Researcher: The target is a DUF305 domain-containing protein from Pseudomonadota: MSDVNYMRAMIPHHSIAVLTSIQAHIRDPRVRELADDSIEAQVREIAQMKRLIAELEQNPPPQLHPTCLHGCALNQLNGLRSGT

The starting minibinder has 87 residues: PMTRLEKMAKIAFDAMEDALKGAPGEEIAEVIKQLKEVLKGFEDQVKADEDDEDEEDDEATKARTAILKSFAKKITYLIKQLEAQLN

Folding the sequences together gives this model.
């Protein structure tokens, strides 16, 4: 849970940095390119943190038995017996 | 292009709202403070653009100002949401 809490605390700071960089009135095209690269990197990091949060919440660190986790989902989706 | 920035801003807004669900009131209050500073930056830039009458009639400047106003409006909405969450 501390891994998820860490990322949840970090996401708002990334989001604010993105908005700050968008708001900045930059005239030098070299600085504009650096700011655009930074925005893209932070948005990518946000997406990565969201994905990891979802994965860890689905598969917590005190490892649930993988069959139990999949079995619960398969019980909800009786028609999805793709076998992989 | 401004469409790309709008998409990235939306990702940032949505992620922040989701991450703050159930967050401690101290964290929400700090984010509100930072968002108010960001909002002031957007508003200051819009005011500077409008006060520069020699360039106000340019179509590119009007389009940029409208995008800045749109982002400021979204930030204002988010601040109000977060303040309601504190209460």
């Amino acid at each position: 849970m501390s891994d998820v809490n860490y990322m949840r605390a970090m996401i708002p700071h990334h989001s604010i940095a993105v908005l700050t960089s968008i708001q900045a009135h930059i005239r030098d095209p070299r600085v504009r390119e650096l700011a655009d690269d930074s925005i893209e990197a932070q948005v990518r990091e946000i997406a990565q943190m969201k994905r990891l949060i979802a994965e860890l919440e689905q598969n917590p660190p005190p490892q649930l038995h993988p069959t139990c986790l999949h079995g619960c989902a398969l019980n909800q989706l009786n028609g999805l017996r793709s076998g992989t | 292009p401004m469409t790309r920035l709008e998409k990235m801003a939306k990702i940032a807004f949505d992620a922040m709202e989701d991450a703050l669900k159930g967050a401690p009131g101290e964290e929400i209050a700090e984010v509100i403070k930072q968002l108010k500073e960001v909002l002031k930056g957007f508003e200051d830039q819009v005011k500077a653009d409008e006060d520069d009458e020699d360039e106000e009639d340019d179509e590119a400047t009007k389009a940029r100002t409208a995008i800045l106003k749109s982002f400021a409006k979204k930030i204002t909405y988010l601040i109000k949401q977060l303040e309601a969450q504190l209460n």

Where do they meet?

Modeller: The binder's three helices cover a mostly helical site, with target P12, I16, L19, I22 and V43 forming a nonpolar surface bordered by polar and charged residues. All structures and outcomes here are computed rather than measured. Each design builds on the best so far, called the reference.

Researcher: What comes of changing the binder's A to E at position 15, R to M at 64 and F to K at 71?

Modeller: Predicted binding is reduced. On helix 1, E15 gains a salt bridge to target K50, but on helix 3, K71 loses phenylalanine's packing against target I22, which may outweigh it. M64, like the arginine, only grazes the target.

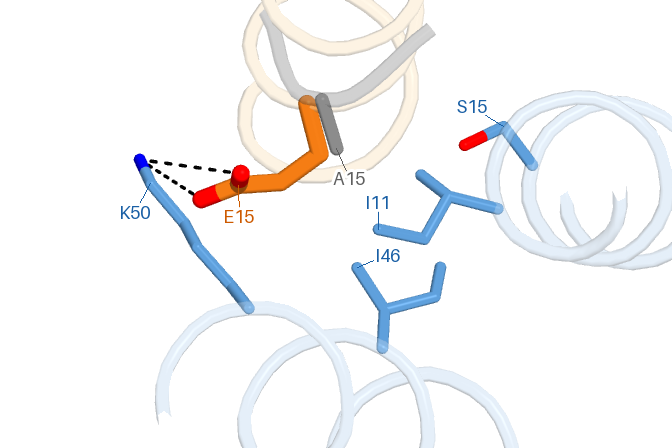
A to E at position 15 near target I46 and K50, with the old side chain gray, the new orange and target residues blue. Here and below, any dashes link polar atoms that lie close in one sampled model; some don't hold up in repeat predictions, and the text doesn't count them.

Researcher: And L to D at position 5 with V to N at 38?

Modeller: Predicted affinity is higher, making this the reference. On helix 2, N38 trades valine's packing against target L19 for a hydrogen bond to target T20, whose hydroxyl plausibly suits an amide. D5 keeps leucine's contact with target I22, and binder R4 gains a salt bridge to target D36. Either change could be responsible.

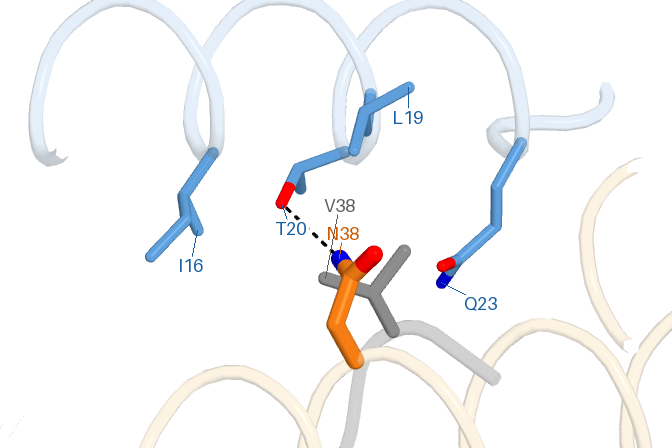
V to N at position 38, beside target L19 and T20.

Researcher: What about A to S at position 9, R to K at 64 and F to W at 71?

Modeller: That underperforms in silico. In the reference, R64 hydrogen-bonds to the backbone of target Q23 and F71 rests against target I22; neither replacement keeps that contact. S9 remains as peripheral as alanine.

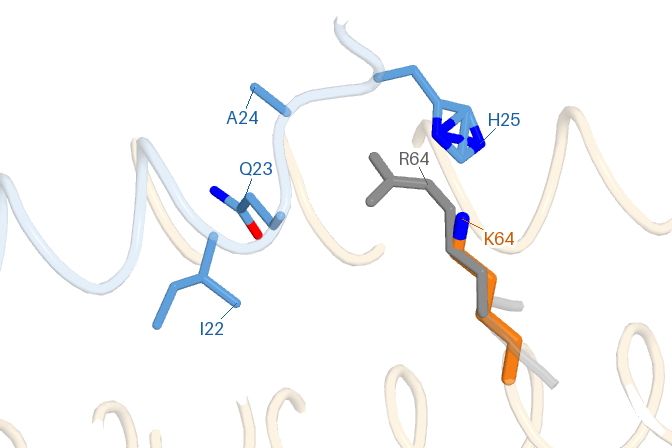
R to K at position 64, near target Q23 and H25.

Researcher: Suppose it is A to I at position 9 and R to I at 64?

Modeller: The predicted loss is large. I9 adds packing against target L19 and I22, but I64 cannot replace arginine's hydrogen bond and leaves target Q23 and H25. Binder M16 and L35 also lose target I16, so the added packing apparently fails to compensate.

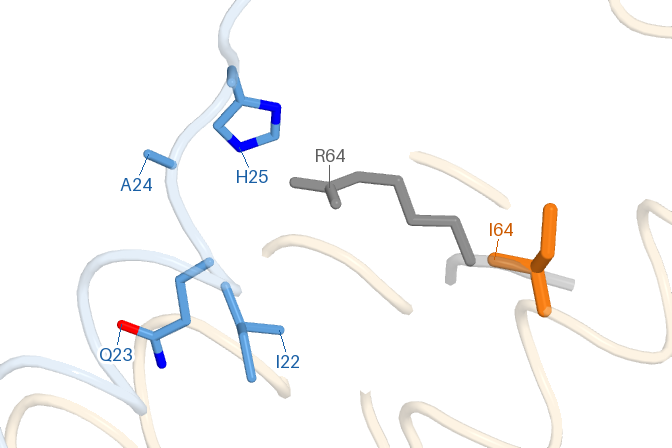
R to I at position 64, with target Q23 and H25.

Researcher: How do G to A at position 41 and E to L at 55 fare?

Modeller: Predicted binding is essentially unchanged, so neither is kept. Position 41 only brushes target Q23 either way, and loop position 55 has no lasting target contact.

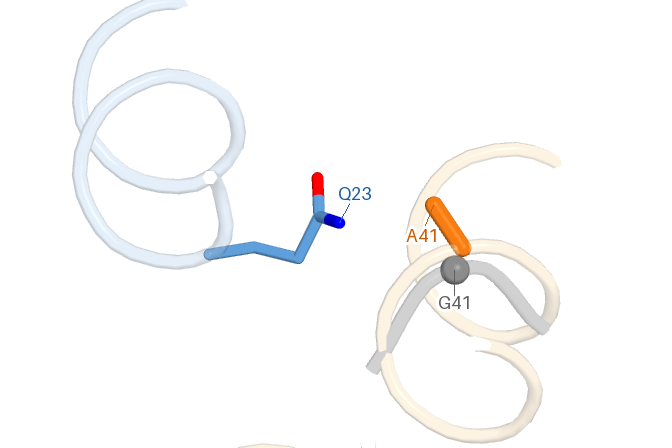
G to A at position 41, beside target Q23.

Researcher: And G to A at position 41 with E to Q at 43 and K to R at 73?

Modeller: Predicted affinity stays about level, and the reference stands. A41 still skims target Q23, while positions 43 and 73 stay out of the interface, probably leaving little to gain or lose.

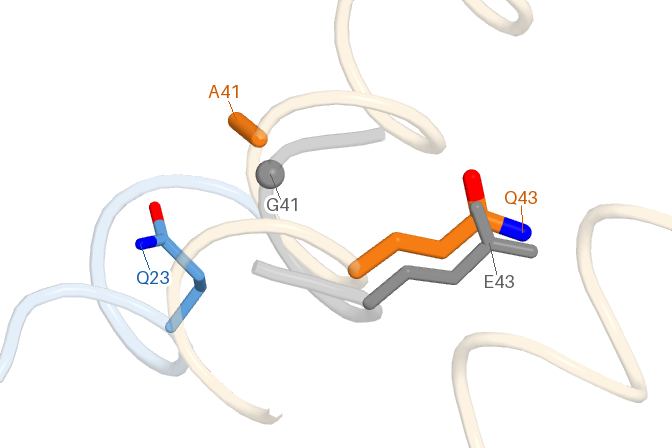
G to A at position 41 and E to Q at 43, with target Q23.

Researcher: What of A to L at position 9, A to W at 19 and F to M at 42?

Modeller: The combination is computed to be unfavorable. L9 settles against target L19 and I22, while M42 gives up target L19. W19 hydrogen-bonds to the backbone of target R8 but loses target I11. Binder M16 and L20 come off target P12, perhaps displaced by the bulky tryptophan.

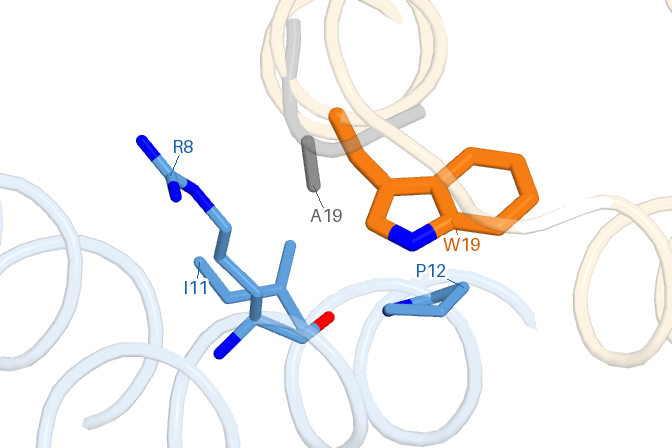
A to W at position 19, near target R8, I11 and P12.

Researcher: How about R to N at position 4 and L to R at 20?

Modeller: Predicted affinity is far lower. The short, neutral N4 loses the salt bridge to target D36, and R20 loses leucine's packing against target P12. Helix 1 seems to loosen at both ends, though the costs cannot be separated.

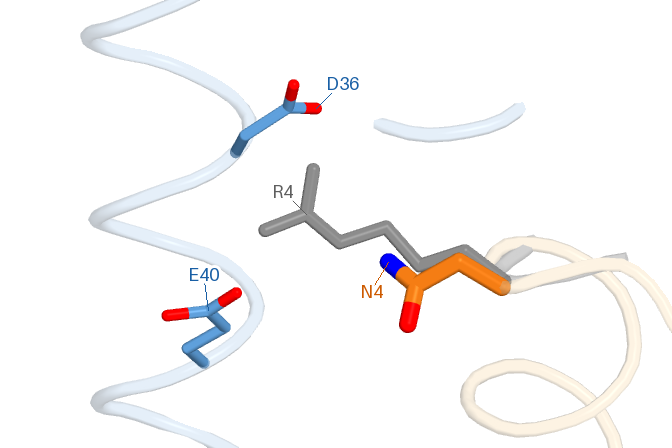
R to N at position 4, with target D36 and E40.

Researcher: Take F to R at position 13, N to K at 38 and F to G at 42.

Modeller: They give a predicted loss. R13 still meets target L19, and K38 keeps the hydrogen bond to target T20 while adding a backbone hydrogen bond with target Q23. G42 removes the ring that lay against target L19 and Q23, a plausible cost, especially as glycine also tends to destabilize helices.

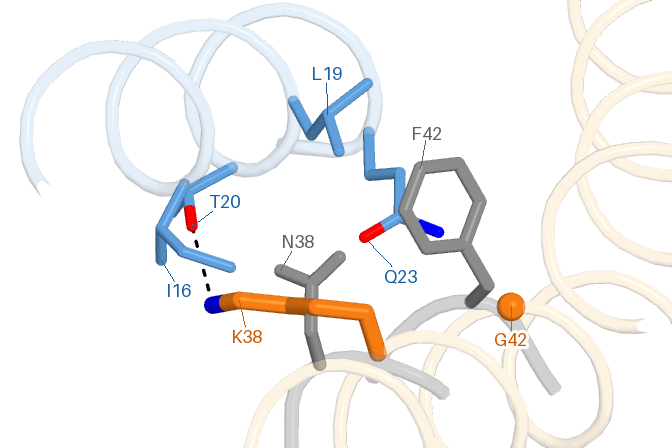
N to K at position 38 and F to G at 42, near target L19, T20 and Q23.

Researcher: What follows from A to Q at position 12, F to W at 42 and E to N at 55?

Modeller: Predicted binding is greatly reduced. Q12 keeps target S15 and V18 and reaches target L19, W42 adds a hydrogen bond to target Q23, and N55 stays clear. Yet binder I11 loses target V43 and binder F71 loses target I22, suggesting that the larger side chains disturb the wider fit.

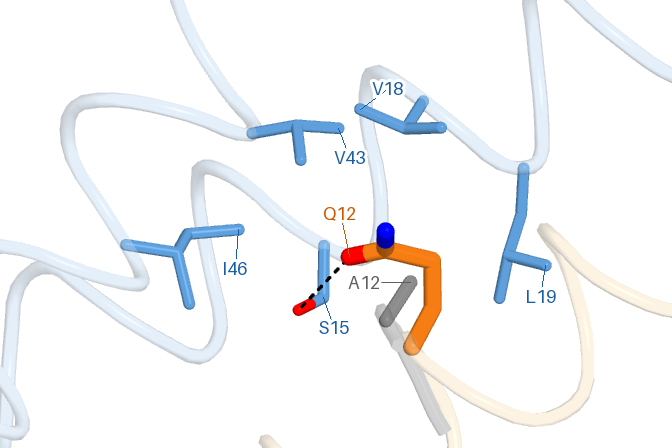
A to Q at position 12, among target S15, V18 and L19.

Researcher: And F to Q at position 13 with M to Y at 16?

Modeller: This underperforms badly in silico. In the reference, F13 touches target L19 and the flexible M16 lies across target P12, S15 and I16. A rigid tyrosine may not fit there, but the new complex is too uncertain to read contacts from.

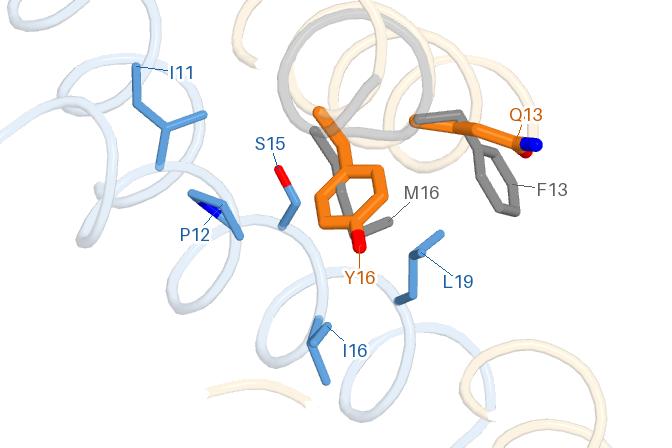
M to Y at position 16 and F to Q at 13, with target P12, S15, I16 and L19.

Researcher: What about A to D at position 19 and L to Q at 35?

Modeller: Predicted affinity is much lower. D19 forms a salt bridge with target R8 but loses target P12, and Q35 retains little of leucine's contact with target I16. This nonpolar patch probably suits polar replacements poorly.

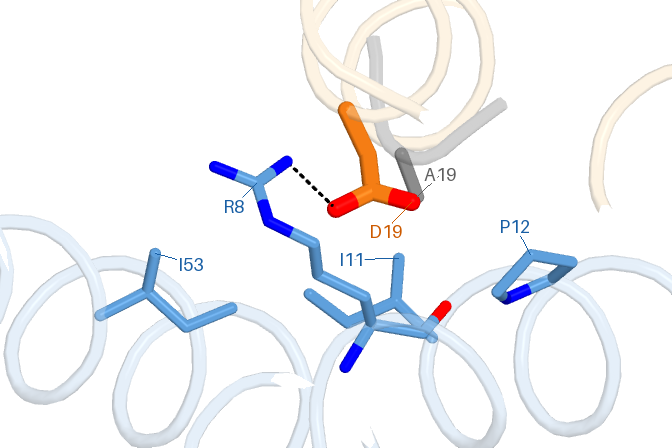
A to D at position 19, beside target R8, I11 and P12.

Researcher: Consider D to V at position 5, M to H at 16 and E to H at 55.

Modeller: The result is a large predicted loss. The binder cannot be placed reliably, so contacts cannot explain it. D5 originally touches target I22 and E55 has no stable partner; I suspect the more polar histidine poorly replaces methionine against target P12 and I16.

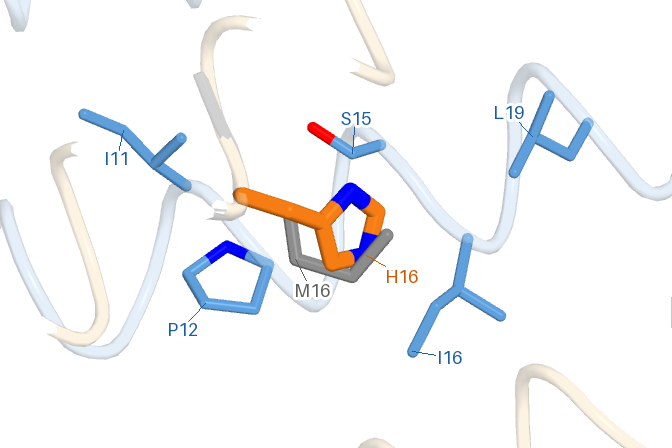
M to H at position 16, near target P12, S15 and I16.

Researcher: How do F to V at position 13 and V to A at 31 compare?

Modeller: Predicted binding is about the same, and neither carries forward. V13 still reaches target L19, so a ring seems unnecessary. A31 loses valine's contact with target P12 at little apparent cost.

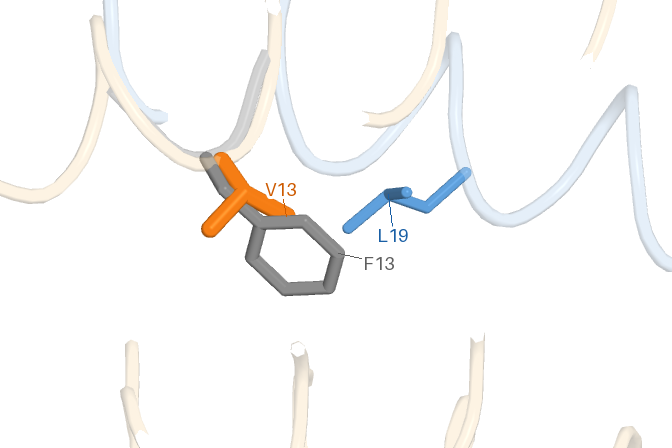
F to V at position 13, beside target L19.

Researcher: And F to M at position 13, M to R at 16 and V to Y at 31?

Modeller: Together they are computed to be strongly unfavorable. No dependable arrangement emerges to compare with the old packing against target P12, I16 and L19. Charge at binder position 16 or bulk at 31 might disrupt that patch.

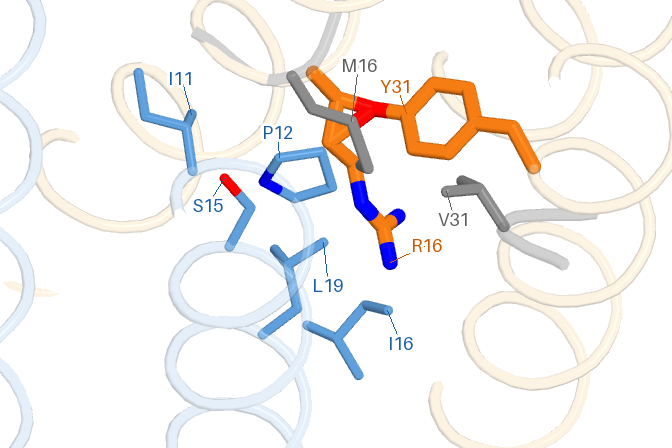
M to R at position 16 and V to Y at 31, with target P12, S15 and I16.

Researcher: What happens with A to E at position 12 and R to E at 64?

Modeller: Predicted binding is sharply reduced. The binder shifts, with E12 pairing with target K50 and abandoning alanine's close seat against target S15 and V18. E64 loses target Q23 and H25, plausibly because a carboxylate cannot donate arginine's hydrogen bond.

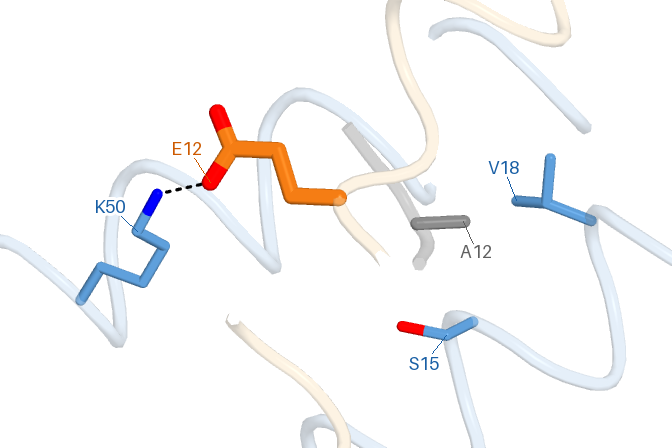
A to E at position 12, with target S15, V18 and K50.

Researcher: What about M to A at position 8, G to K at 22 and Q to S at 45?

Modeller: That outperforms the reference in silico and replaces it. K22 adds a salt bridge to target E57 where glycine offered no contact, and lies against target R8 despite their like charges. S45 replaces glutamine's packing against target H25 with hydrogen bonds to target Q23 and H25. These may offset A8 surrendering most of methionine's contact with target I39 and V43, but no change is isolated.

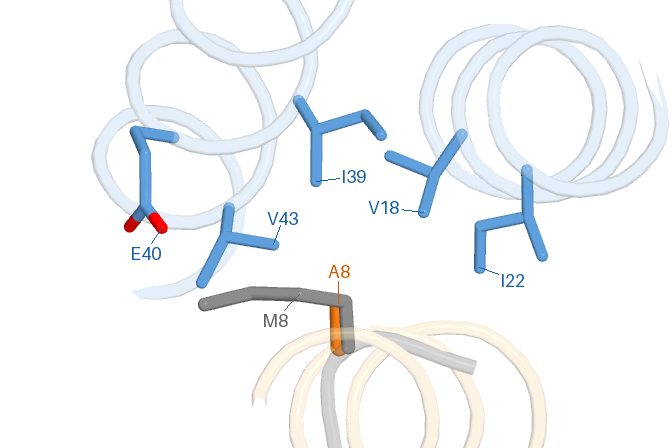
M to A at position 8, near target I39 and V43.

Researcher: Which design is best overall?

Modeller: That last one, a predicted gain over the start with a confidently modelled interface. It carries D5, A8, K22, N38 and S45: PMTRDEKAAKIAFDAMEDALKKAPGEEIAEVIKQLKENLKGFEDSVKADEDDEDEEDDEATKARTAILKSFAKKITYLIKQLEAQLN

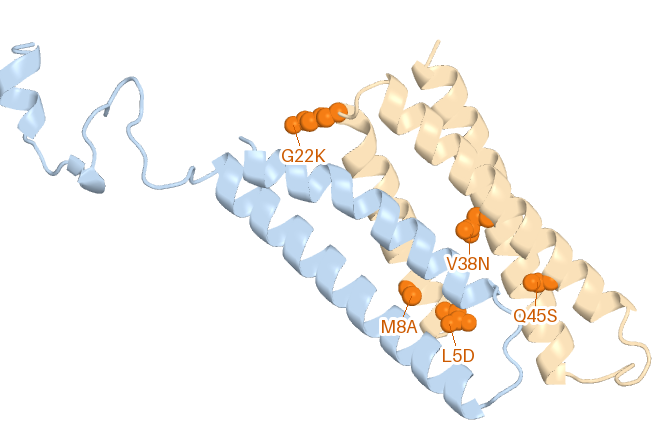
The final complex, with the target pale blue, the binder pale orange and side chains differing from the start as orange spheres.

Researcher: So what does this target want from a binder?

Modeller: The predictions favor a close nonpolar center: small binder A12 against target S15 and V18, flexible M16 across target P12 and I16, and A19 and L20 around that proline. Binder L35, F42 and F71 extend the packing over target I16, L19 and I22, while binder position 13 appears to accept valine.

Around this, they favor binder R4 and K22 facing target acids, and binder N38, S45 and R64 hydrogen-bonding along the target from T20 to H25. They argue against bulk or negative charge at binder positions 12 and 19, and against replacing M16 or R64, even when new contacts appear. Because the changes come in groups, each preference remains an inference.